# An antibody Fv against an ACT domain-containing protein

The starting design is an antibody Fv modelled against an ACT domain-containing protein from Aestuariispira, with its heavy chain spanning two of the target's helices. The target sequence may be just one domain of that protein.

Target: MACFSVHAKSDPGSLPRVLEPFAKRGLVPAQVHVTRDRDDNGLLQIDLQMADMDLDTATTIGRSLNQIFGIQSVLVSEKVTG

Starting design: VH: QVQLQQSGAELARPGASVKLSCKATGYTRTNSLLQWVKQRPGQGMEWIGAINTNNGYTRYTQKFKGKATLTADKSSSTAFMQLRSLASEDSAVYYCAREDLETAIDAIDYWGQGTTLTVSS VL: QAVVTQESALTTSPGETVTLTCRSSTGAVNFGHYANWVQEKPDHLFTGLIGGMGERLPGVPARFSGSLIGDKAALTITGAQTEDEAIYFCALDIGIQEVFGGGTKLTVL

The two are predicted to dock like this:
């Protein structure tokens, strides 16, 4: 299971833009959690989990996400299920 | 190298339908998004939509929903755009263009030569 | 309806630096994306130049660079050459679609 942790500026367009790299590849996340910092001028935390994604594909998507200006950080990790 | 070969010029009557094609050759089995663009003289370019030829994902600008239908044949590496209910404003040059999804640069790198569609009564 | 605005025409000379800009009517082109830049030469020859975070595509000369200037996307040609005379389109990703500008005709005299 591949996990994406994305920190972005709190901007209405941030969530749709983060989802588009998955959608254009025909991928549907297993889970998406979005949390706003209590300080509205702070950060948007977007956590995505993919059920059947290899690490190479996840790394490629992570690089695409990092190209979105306004993204502070993208962490791609593997979560062992079991 | 990658080459996008589009079908030849089309002449159609109002109310008809037409199906334009875009065949990818070269190293075309990569994960790619084929985009379709309309260019009218003096009007710039309009993005119509895109299709992923591996999995059939499609996206359309709202204006072209119901007007355009994108399909693909994975075995021949060919994408198609059907335009229905043709009218004079559909006369244009239509381009297909590739976005390479493997490199994460999100760029439109290769373009077809264009297909001219003329709708006349 | 998103509208993307570019200069209609610019004139430069060989060896000069020229900057083309790209602005969205629906919001700032700022920390979201660098624009995709595409060159159209006569006979409808389209070539991709810039994408992603302003990265040049393979085979594109180093004199082309993409950037953000204020709330606009920008294409800079450092040391313009006569073969750079062309029409330059920007494309902006406004979420779930791309919107093209009207194109800038660059003349190199």
């Amino acid at each position: 299971m591949a996990c994406f942790s994305v920190h972005a500026k709190s901007d209405p367009g941030s969530l749709p833009r983060v989802l588009e790299p998955f959608a254009k590849r025909g991928l549907v996340p297993a889970q998406v959690h979005v949390t706003r910092d209590r300080d509205d001028n702070g950060l948007l935390q977007i956590d995505l989990q993919m059920a059947d994604m290899d690490l190479d594909t996840a790394t490629t998507i992570g690089r695409s996400l990092n190209q979105i200006f306004g993204i502070q950080s993208v962490l791609v990790s593997e979560k062992v299920t079991g | 190298q990658v080459q996008l070969q589009q079908s030849g010029a089309e002449l159609a009557r109002p109310g008809a339908s037409v199906k334009l094609s875009c065949k990818a050759t070269g190293y075309t089995r990569t994960n790619s998004l084929l985009q379709w663009v309309k260019q009218r003289p003096g009007q710039g370019m309009e993005w119509i939509g895109a299709i992923n030829t591996n999995n059939g994902y499609t996206r359309y600008t709202q204006k072209f929903k119901g007007k355009a239908t994108l399909t693909a044949d994975k075995s021949s590496s060919t994408a198609f755009m059907q335009l229905r209910s043709l009218a004079s404003e559909d006369s244009a040059v239509y381009y297909c263009a590739r976005e390479d999804l493997e490199t994460a640069i999100d760029a439109i790198d290769y373009w077809g030569q264009g297909t001219t569609l003329t709708v006349s009564s | 309806q998103a509208v993307v605005t570019q200069e209609s025409a610019l004139t430069t000379s060989p060896g000069e630096t020229v900057t083309l800009t790209c602005r969205s009517s629906t919001g700032a082109v700022n920390f979201g994306h660098y624009a995709n830049w595409v060159q159209e030469k006569p006979d409808h020859l389209f070539t991709g130049l810039i994408g992603g975070m302003g990265e040049r595509l393979p085979g594109v000369p180093a004199r082309f660079s993409g950037s953000l200037i204020g709330d606009k996307a920008a294409l800079t040609i450092t040391g313009a050459q006569t073969e750079d005379e062309a029409i330059y389109f920007c494309a902006l990703d406004i979420g779930i679609q791309e919107v093209f500008g009207g194109g800038t005709k660059l003349t190199v005299l």

Numbering runs sequentially along each chain. Binder residues are marked heavy or light, and all others belong to the target.

At the end of one helix, Lys24 forms a salt bridge with heavy Glu99, a backbone hydrogen bond with heavy Asn52, and packing contacts with heavy Leu33, Tyr57 and Leu101. On the other helix, heavy Ala104 rests on Thr60 and heavy Asp106 hydrogen-bonds to Ser64. Light Met53, His33 and Phe31 cover Gln67, Ile68 and Phe69, respectively.

Every structure and binding effect here is computed, and none is measured. Each step is compared with the parent sequence, the best design so far.

## Step 1: heavy p.Leu101Asn

What happens when a CDR-H3 leucine becomes a polar residue of similar size?

Result: The design ranks higher and becomes the parent sequence. Heavy Leu101 packs on Lys24 and Arg25, with a backbone hydrogen bond to the latter, whereas asparagine sits against Thr60 in a shifted pose. Heavy Leu33, Asn52 and Tyr57 pick up Arg25, though heavy Tyr57 leaves Glu20 and Ala23. An amide may suit this polar surface better than leucine does.

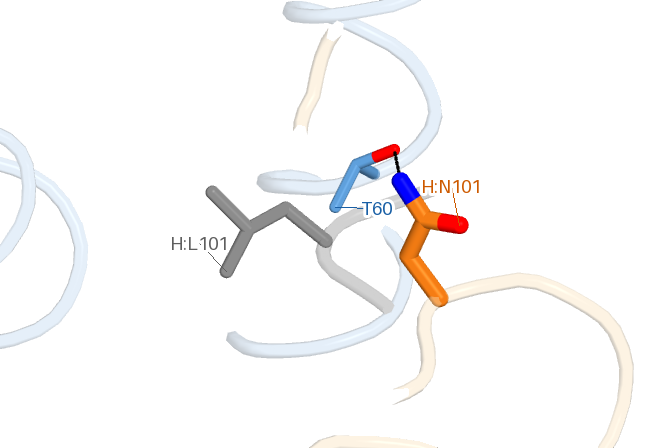
Heavy p.Leu101Asn near Thr60, with the old binder overlaid on the new pose, the old side chain gray, the new orange and target residues blue. In every panel, a dashed line is a polar contact in that particular model; some don't hold up in repeat predictions, and the text doesn't count them.

## Step 2: heavy p.Leu33Asn and light p.Gly32Gln

How does an amide in each chain's first CDR fare?

Result: The pair ranks lower and is dropped. Heavy position 33 trades packing on Lys24 and Arg25 for a hydrogen bond to the Lys24 backbone, while light Gln32 only grazes Arg17. The pose moves, separating heavy Tyr57 from Arg25. Lost packing may matter, but neither swap is isolated.

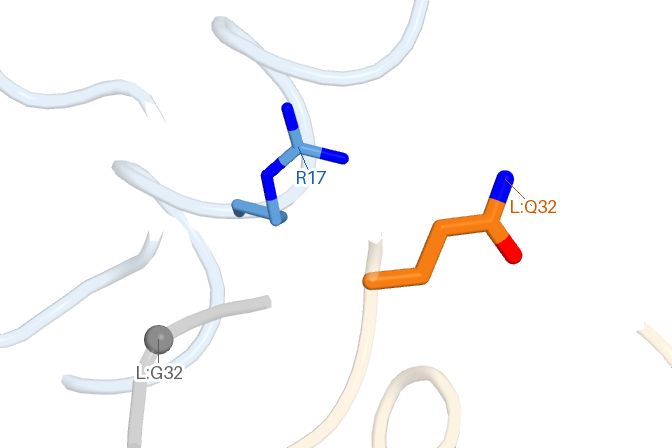
Light p.Gly32Gln near Arg17, with the old binder overlaid on the new pose.

## Step 3: heavy p.Arg59Asn and p.Thr103Asp

What if CDR-H2 loses a positive charge and CDR-H3 gains a negative one?

Result: Together the swaps are predicted to be advantageous, and both enter the parent sequence. Heavy Arg59 lies against the like-charged Lys24, a contact that asparagine gives up. Heavy position 103, previously unengaged, bonds through its backbone to Arg63, and heavy Asp100 gains a salt bridge with Arg25. A more negative binder plausibly suits this basic site, though the credit cannot be divided.

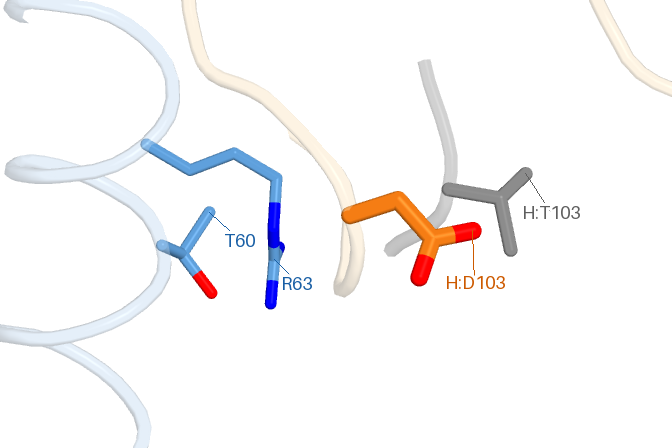
Heavy p.Thr103Asp near Thr60 and Arg63, with the old binder overlaid on the new pose.

## Step 4: heavy p.Arg29Leu

Can leucine stand in for an arginine of CDR-H1?

Result: The swap is predicted to be severely damaging. Heavy Arg29 only brushes Asp56, Thr57 and Thr60, and leucine makes no lasting contact. Hydrogen bonds from heavy Asn55 to Gly26 and from heavy Asp103 to Arg63 also vanish. The arginine's own faint contacts do not explain so large a drop.

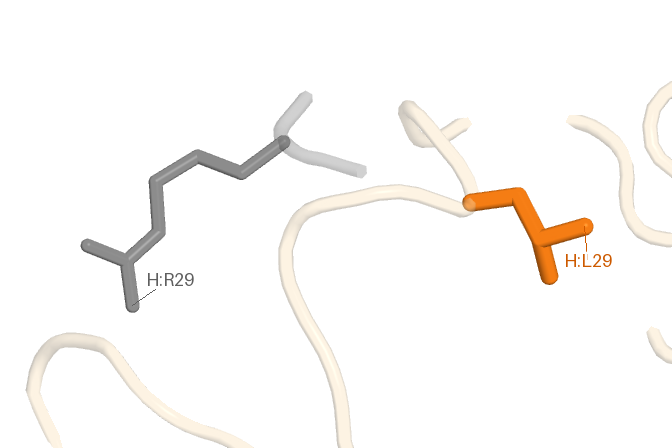
Heavy p.Arg29Leu, with the old binder overlaid on the new pose and no target residue near enough to draw.

## Step 5: heavy p.Glu99Gly

What follows from removing a side chain at the base of CDR-H3?

Result: The variant ranks lower. Heavy Glu99's salt bridge with Lys24 disappears, glycine scarcely reaches Arg25, and light Ile96 comes off Ala23. The lysine probably benefits from this acidic partner.

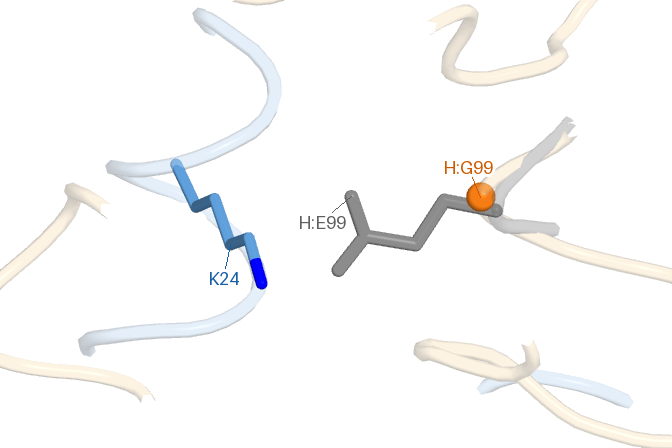
Heavy p.Glu99Gly beside Lys24.

## Step 6: heavy p.Tyr57Val

Will a small branched residue serve in place of a CDR-H2 ring?

Result: Valine is predicted to destabilize the complex greatly. Heavy Tyr57 covers both Arg25 and Gly26, while valine keeps only Gly26. It may be too short to reach the arginine.

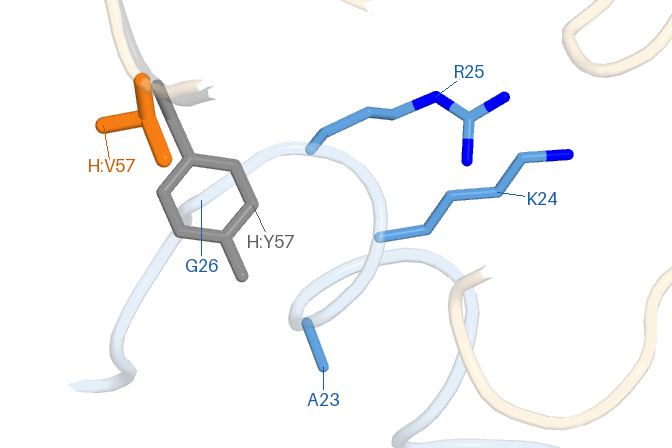
Heavy p.Tyr57Val with Ala23, Lys24, Arg25 and Gly26.

## Step 7: heavy p.Leu33Phe

What does a larger hydrophobic residue do in CDR-H1?

Result: This design ranks far lower. Heavy Leu33 fits against Lys24 and Arg25, but with phenylalanine the complex cannot be modelled reliably. Crowding is a possible cause, though there are no dependable contacts to confirm it.

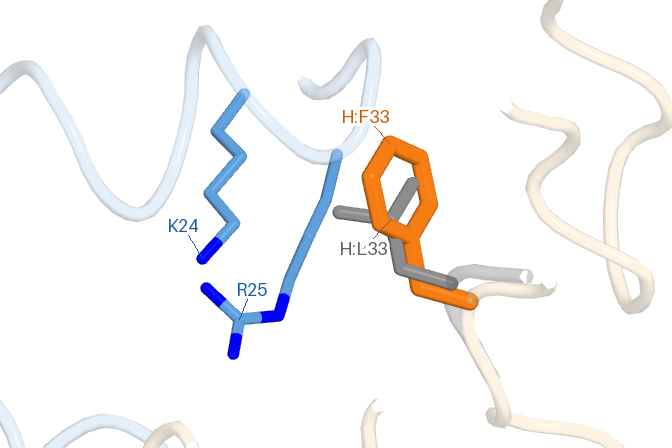
Heavy p.Leu33Phe with Lys24 and Arg25.

## Step 8: heavy p.Tyr57Leu

How does leucine compare with tyrosine in CDR-H2?

Result: It is predicted to be highly damaging. Like valine, leucine holds Gly26 and loses Arg25. Two aliphatic replacements now behave alike, suggesting that tyrosine's reach or its flat aromatic face matters more than hydrophobicity alone.

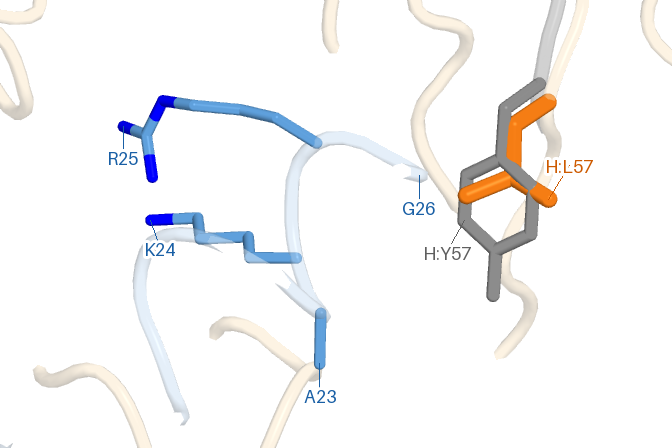
Heavy p.Tyr57Leu with Ala23, Lys24, Arg25 and Gly26.

## Step 9: heavy p.Ile105Met and light p.Asn30Gly

What comes of a methionine in CDR-H3 and a glycine in CDR-L1?

Result: The combination ranks below the parent sequence. Methionine keeps heavy Ile105's contacts with Pro21, Arg25 and Ser64 and adds Ile61. Light position 30 loses its faint touch on Phe69, which light Phe31 now packs against. These contacts do not explain the decline, although both swaps add flexibility, which could carry a cost.

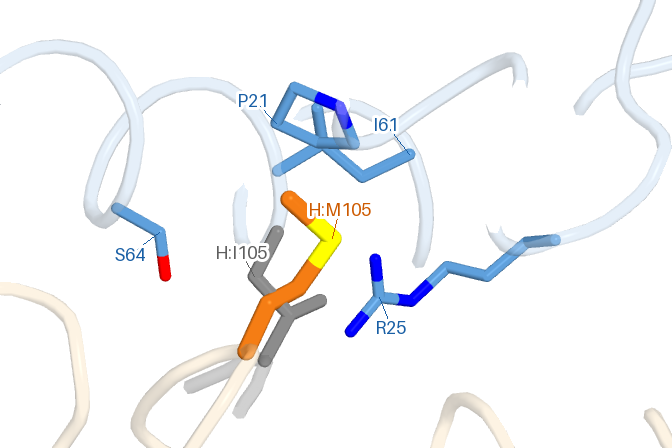
Heavy p.Ile105Met among Pro21, Arg25, Ile61 and Ser64.

## Step 10: light p.Met53Glu

How does an acid fare in CDR-L2?

Result: Glutamate is predicted to destabilize the complex markedly. Light Met53 packs on Ser64 and Gln67, whereas glutamate merely skims Gln67. Heavy Glu102 and Asp103 also lose their backbone bonds to Thr60 and Arg63. This uncharged patch seems to favor nonpolar packing, despite the basic residues elsewhere.

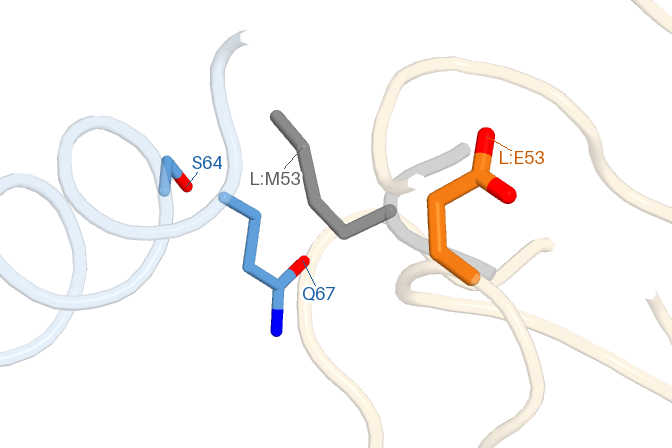
Light p.Met53Glu beside Ser64 and Gln67.

## Step 11: light p.Glu98Asp

Does shortening a CDR-L3 acid by one carbon matter?

Result: The design ranks much lower. Light Glu98 forms a salt bridge with Lys24, but aspartate has no stable target contact, and heavy Asp100's bridge to Arg25 goes too. The charge is unchanged, so reach is the likely difference.

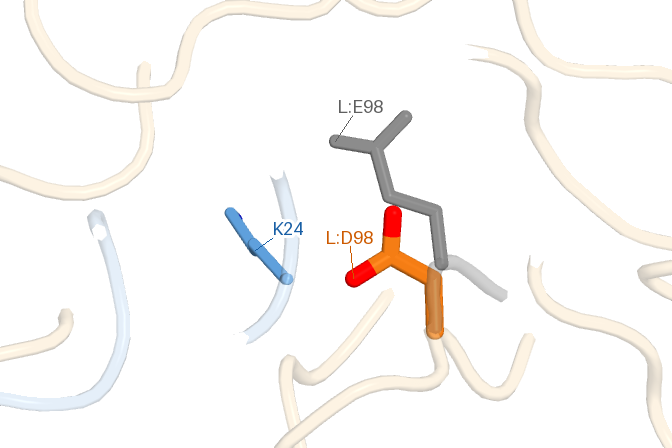
Light p.Glu98Asp beside Lys24.

## Step 12: light p.Phe31Gln and p.Met53Asn

What if two hydrophobic residues in CDR-L1 and CDR-L2 become amides?

Result: The pair is predicted to be damaging. Light position 31 goes from grazing Arg17 to bonding with it through the backbone. Light Asn53 keeps Gln67 but loses Ser64, and heavy Asp100 parts from Arg25. This fits a preference for methionine at light 53, although the other swap may contribute.

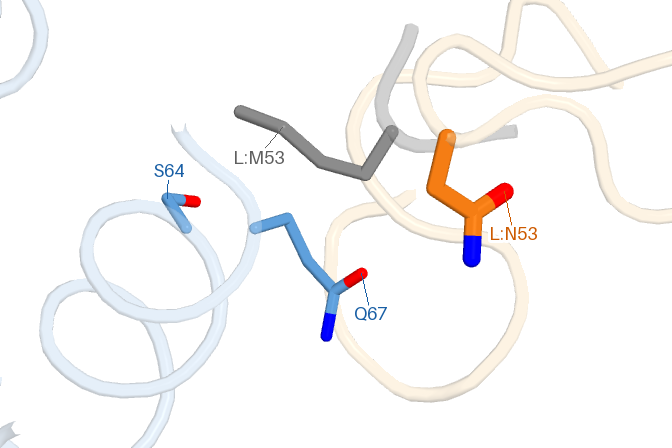
Light p.Met53Asn beside Ser64 and Gln67.

## Step 13: heavy p.Asp100Glu and p.Glu102Gln

What happens when one CDR-H3 acid is lengthened and another neutralized?

Result: The variant falls far lower in rank. Heavy position 100 loses its salt bridge with Arg25, and heavy position 102 exchanges a backbone bond to Thr60 for a glancing contact with Arg63. Heavy Glu99 picks up Arg25, apparently without compensating. Either altered loop geometry or lost charge could be responsible.

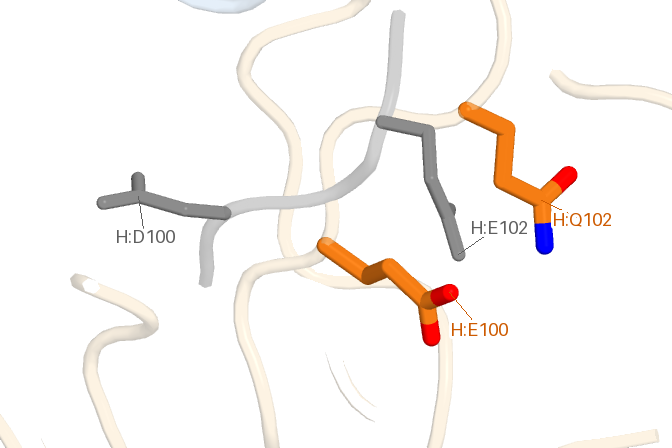
Heavy p.Asp100Glu and p.Glu102Gln, with the old binder overlaid on the new pose and no target residue near enough to draw.

## Step 14: heavy p.Arg29Phe

Can an aromatic ring replace the CDR-H1 arginine?

Result: The swap is predicted to be strongly destabilizing. Heavy Arg29's faint contacts with Asp56, Thr57 and Thr60 disappear, the pose shifts, and heavy Leu33 and Asp100 let go of Arg25. Since leucine also ranks poorly here, a long, charged side chain may help position the binder.

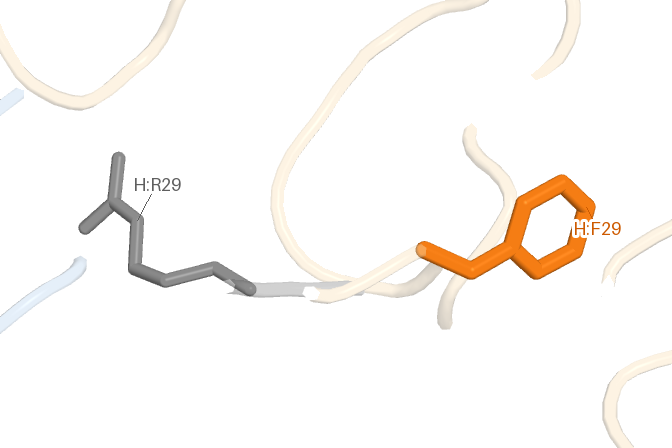
Heavy p.Arg29Phe, with the old binder overlaid on the new pose and no target residue near enough to draw.

## Step 15: light p.Asn30Glu and p.Gly32Asp

What do two acids in CDR-L1 change?

Result: They are predicted to be tolerated, ranking about level with the parent sequence, which stays in place. Light position 30 loses its slight contact with Phe69. Light position 32 trades a backbone-to-backbone hydrogen bond with Phe69 for packing on Arg17. Gain and loss may cancel.

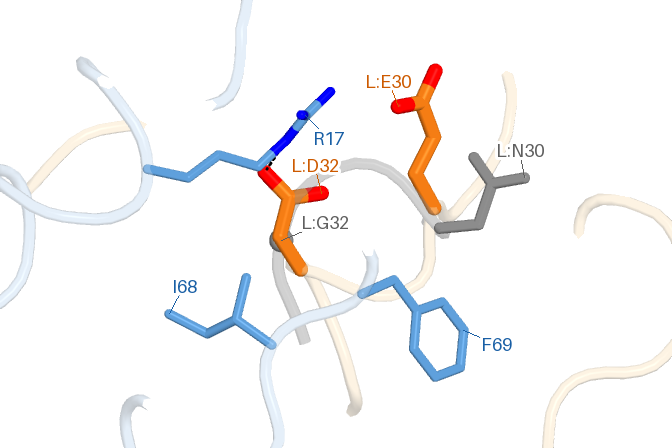
Light p.Asn30Glu and p.Gly32Asp near Arg17, Ile68 and Phe69.

## Step 16: heavy p.Ala104Gly

What does removing one methyl group from CDR-H3 do?

Result: Glycine is predicted to stabilize the complex and is kept. Heavy Ala104 only brushes Thr60 and Ser64, while glycine bonds through its backbone to Gln67. The pose shifts, and heavy Asn101 packs on Thr60 and bonds to its backbone. Glycine's freedom may let the loop settle along the helix, outweighing the loss of heavy Asp100's salt bridge and heavy Arg29's approach to the like-charged Arg63.

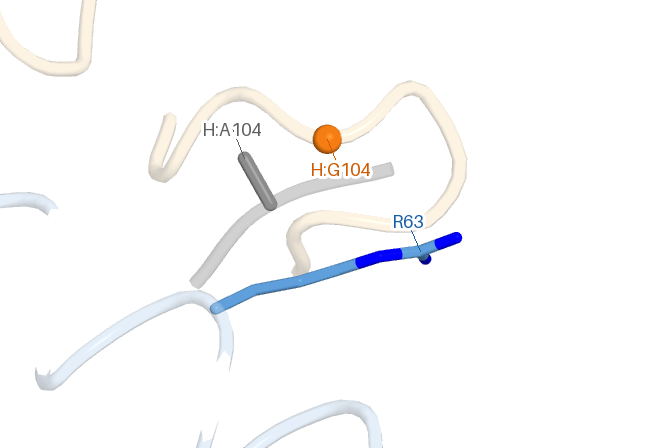
Heavy p.Ala104Gly near Arg63, with the old binder overlaid on the new pose.

## The final design

The best design carries heavy p.Arg59Asn, p.Leu101Asn, p.Thr103Asp and p.Ala104Gly, with the light chain unchanged. It ranks far higher than the start, and its interface is predicted with confidence.

Final design: VH: QVQLQQSGAELARPGASVKLSCKATGYTRTNSLLQWVKQRPGQGMEWIGAINTNNGYTNYTQKFKGKATLTADKSSSTAFMQLRSLASEDSAVYYCAREDNEDGIDAIDYWGQGTTLTVSS VL: QAVVTQESALTTSPGETVTLTCRSSTGAVNFGHYANWVQEKPDHLFTGLIGGMGERLPGVPARFSGSLIGDKAALTITGAQTEDEAIYFCALDIGIQEVFGGGTKLTVL

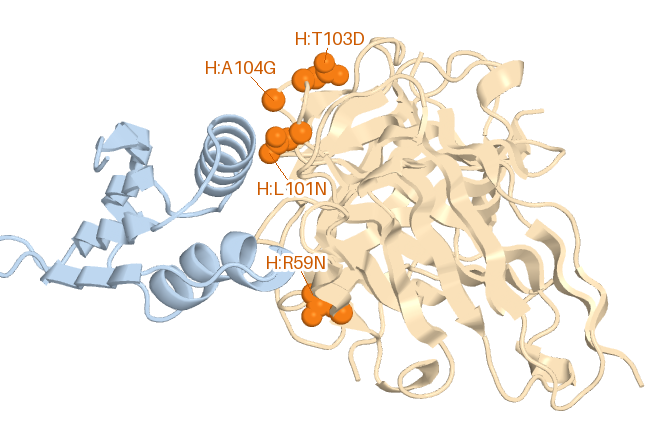
The whole final complex, target pale blue and binder pale orange, with side chains that differ from the start as orange spheres.

## What this target wants

Around Lys24, Arg25 and Gly26, the predictions favor close packing from leucine at heavy 33 and tyrosine at heavy 57, supported by backbone-binding asparagines at heavy 52 and 55. Lys24 also favors acidic partners, supplied in the final model by heavy Glu99 and light Asp93. Light 98 prefers glutamate to aspartate, although its salt bridge is seen only in an earlier pose.

Along the helix from Thr60 to Gln67, they favor a polar, pliable CDR-H3, with asparagine at heavy 101, glycine at heavy 104, and hydrogen bonds from heavy Asp106 and the loop's backbone. Heavy Asn59 and Asp103 are supported only as a pair. Heavy Arg29, which ends up bonded to Thr60, appears worth keeping, as does light Met53 against Gln67.

The predictions disfavor phenylalanine at heavy 33, aliphatic replacements at heavy 57, hydrophobic ones at heavy 29, and removing or shortening the acids that reach Lys24. Added negative charge is no general remedy: it is predicted to be tolerated in CDR-L1 but highly damaging at light 53.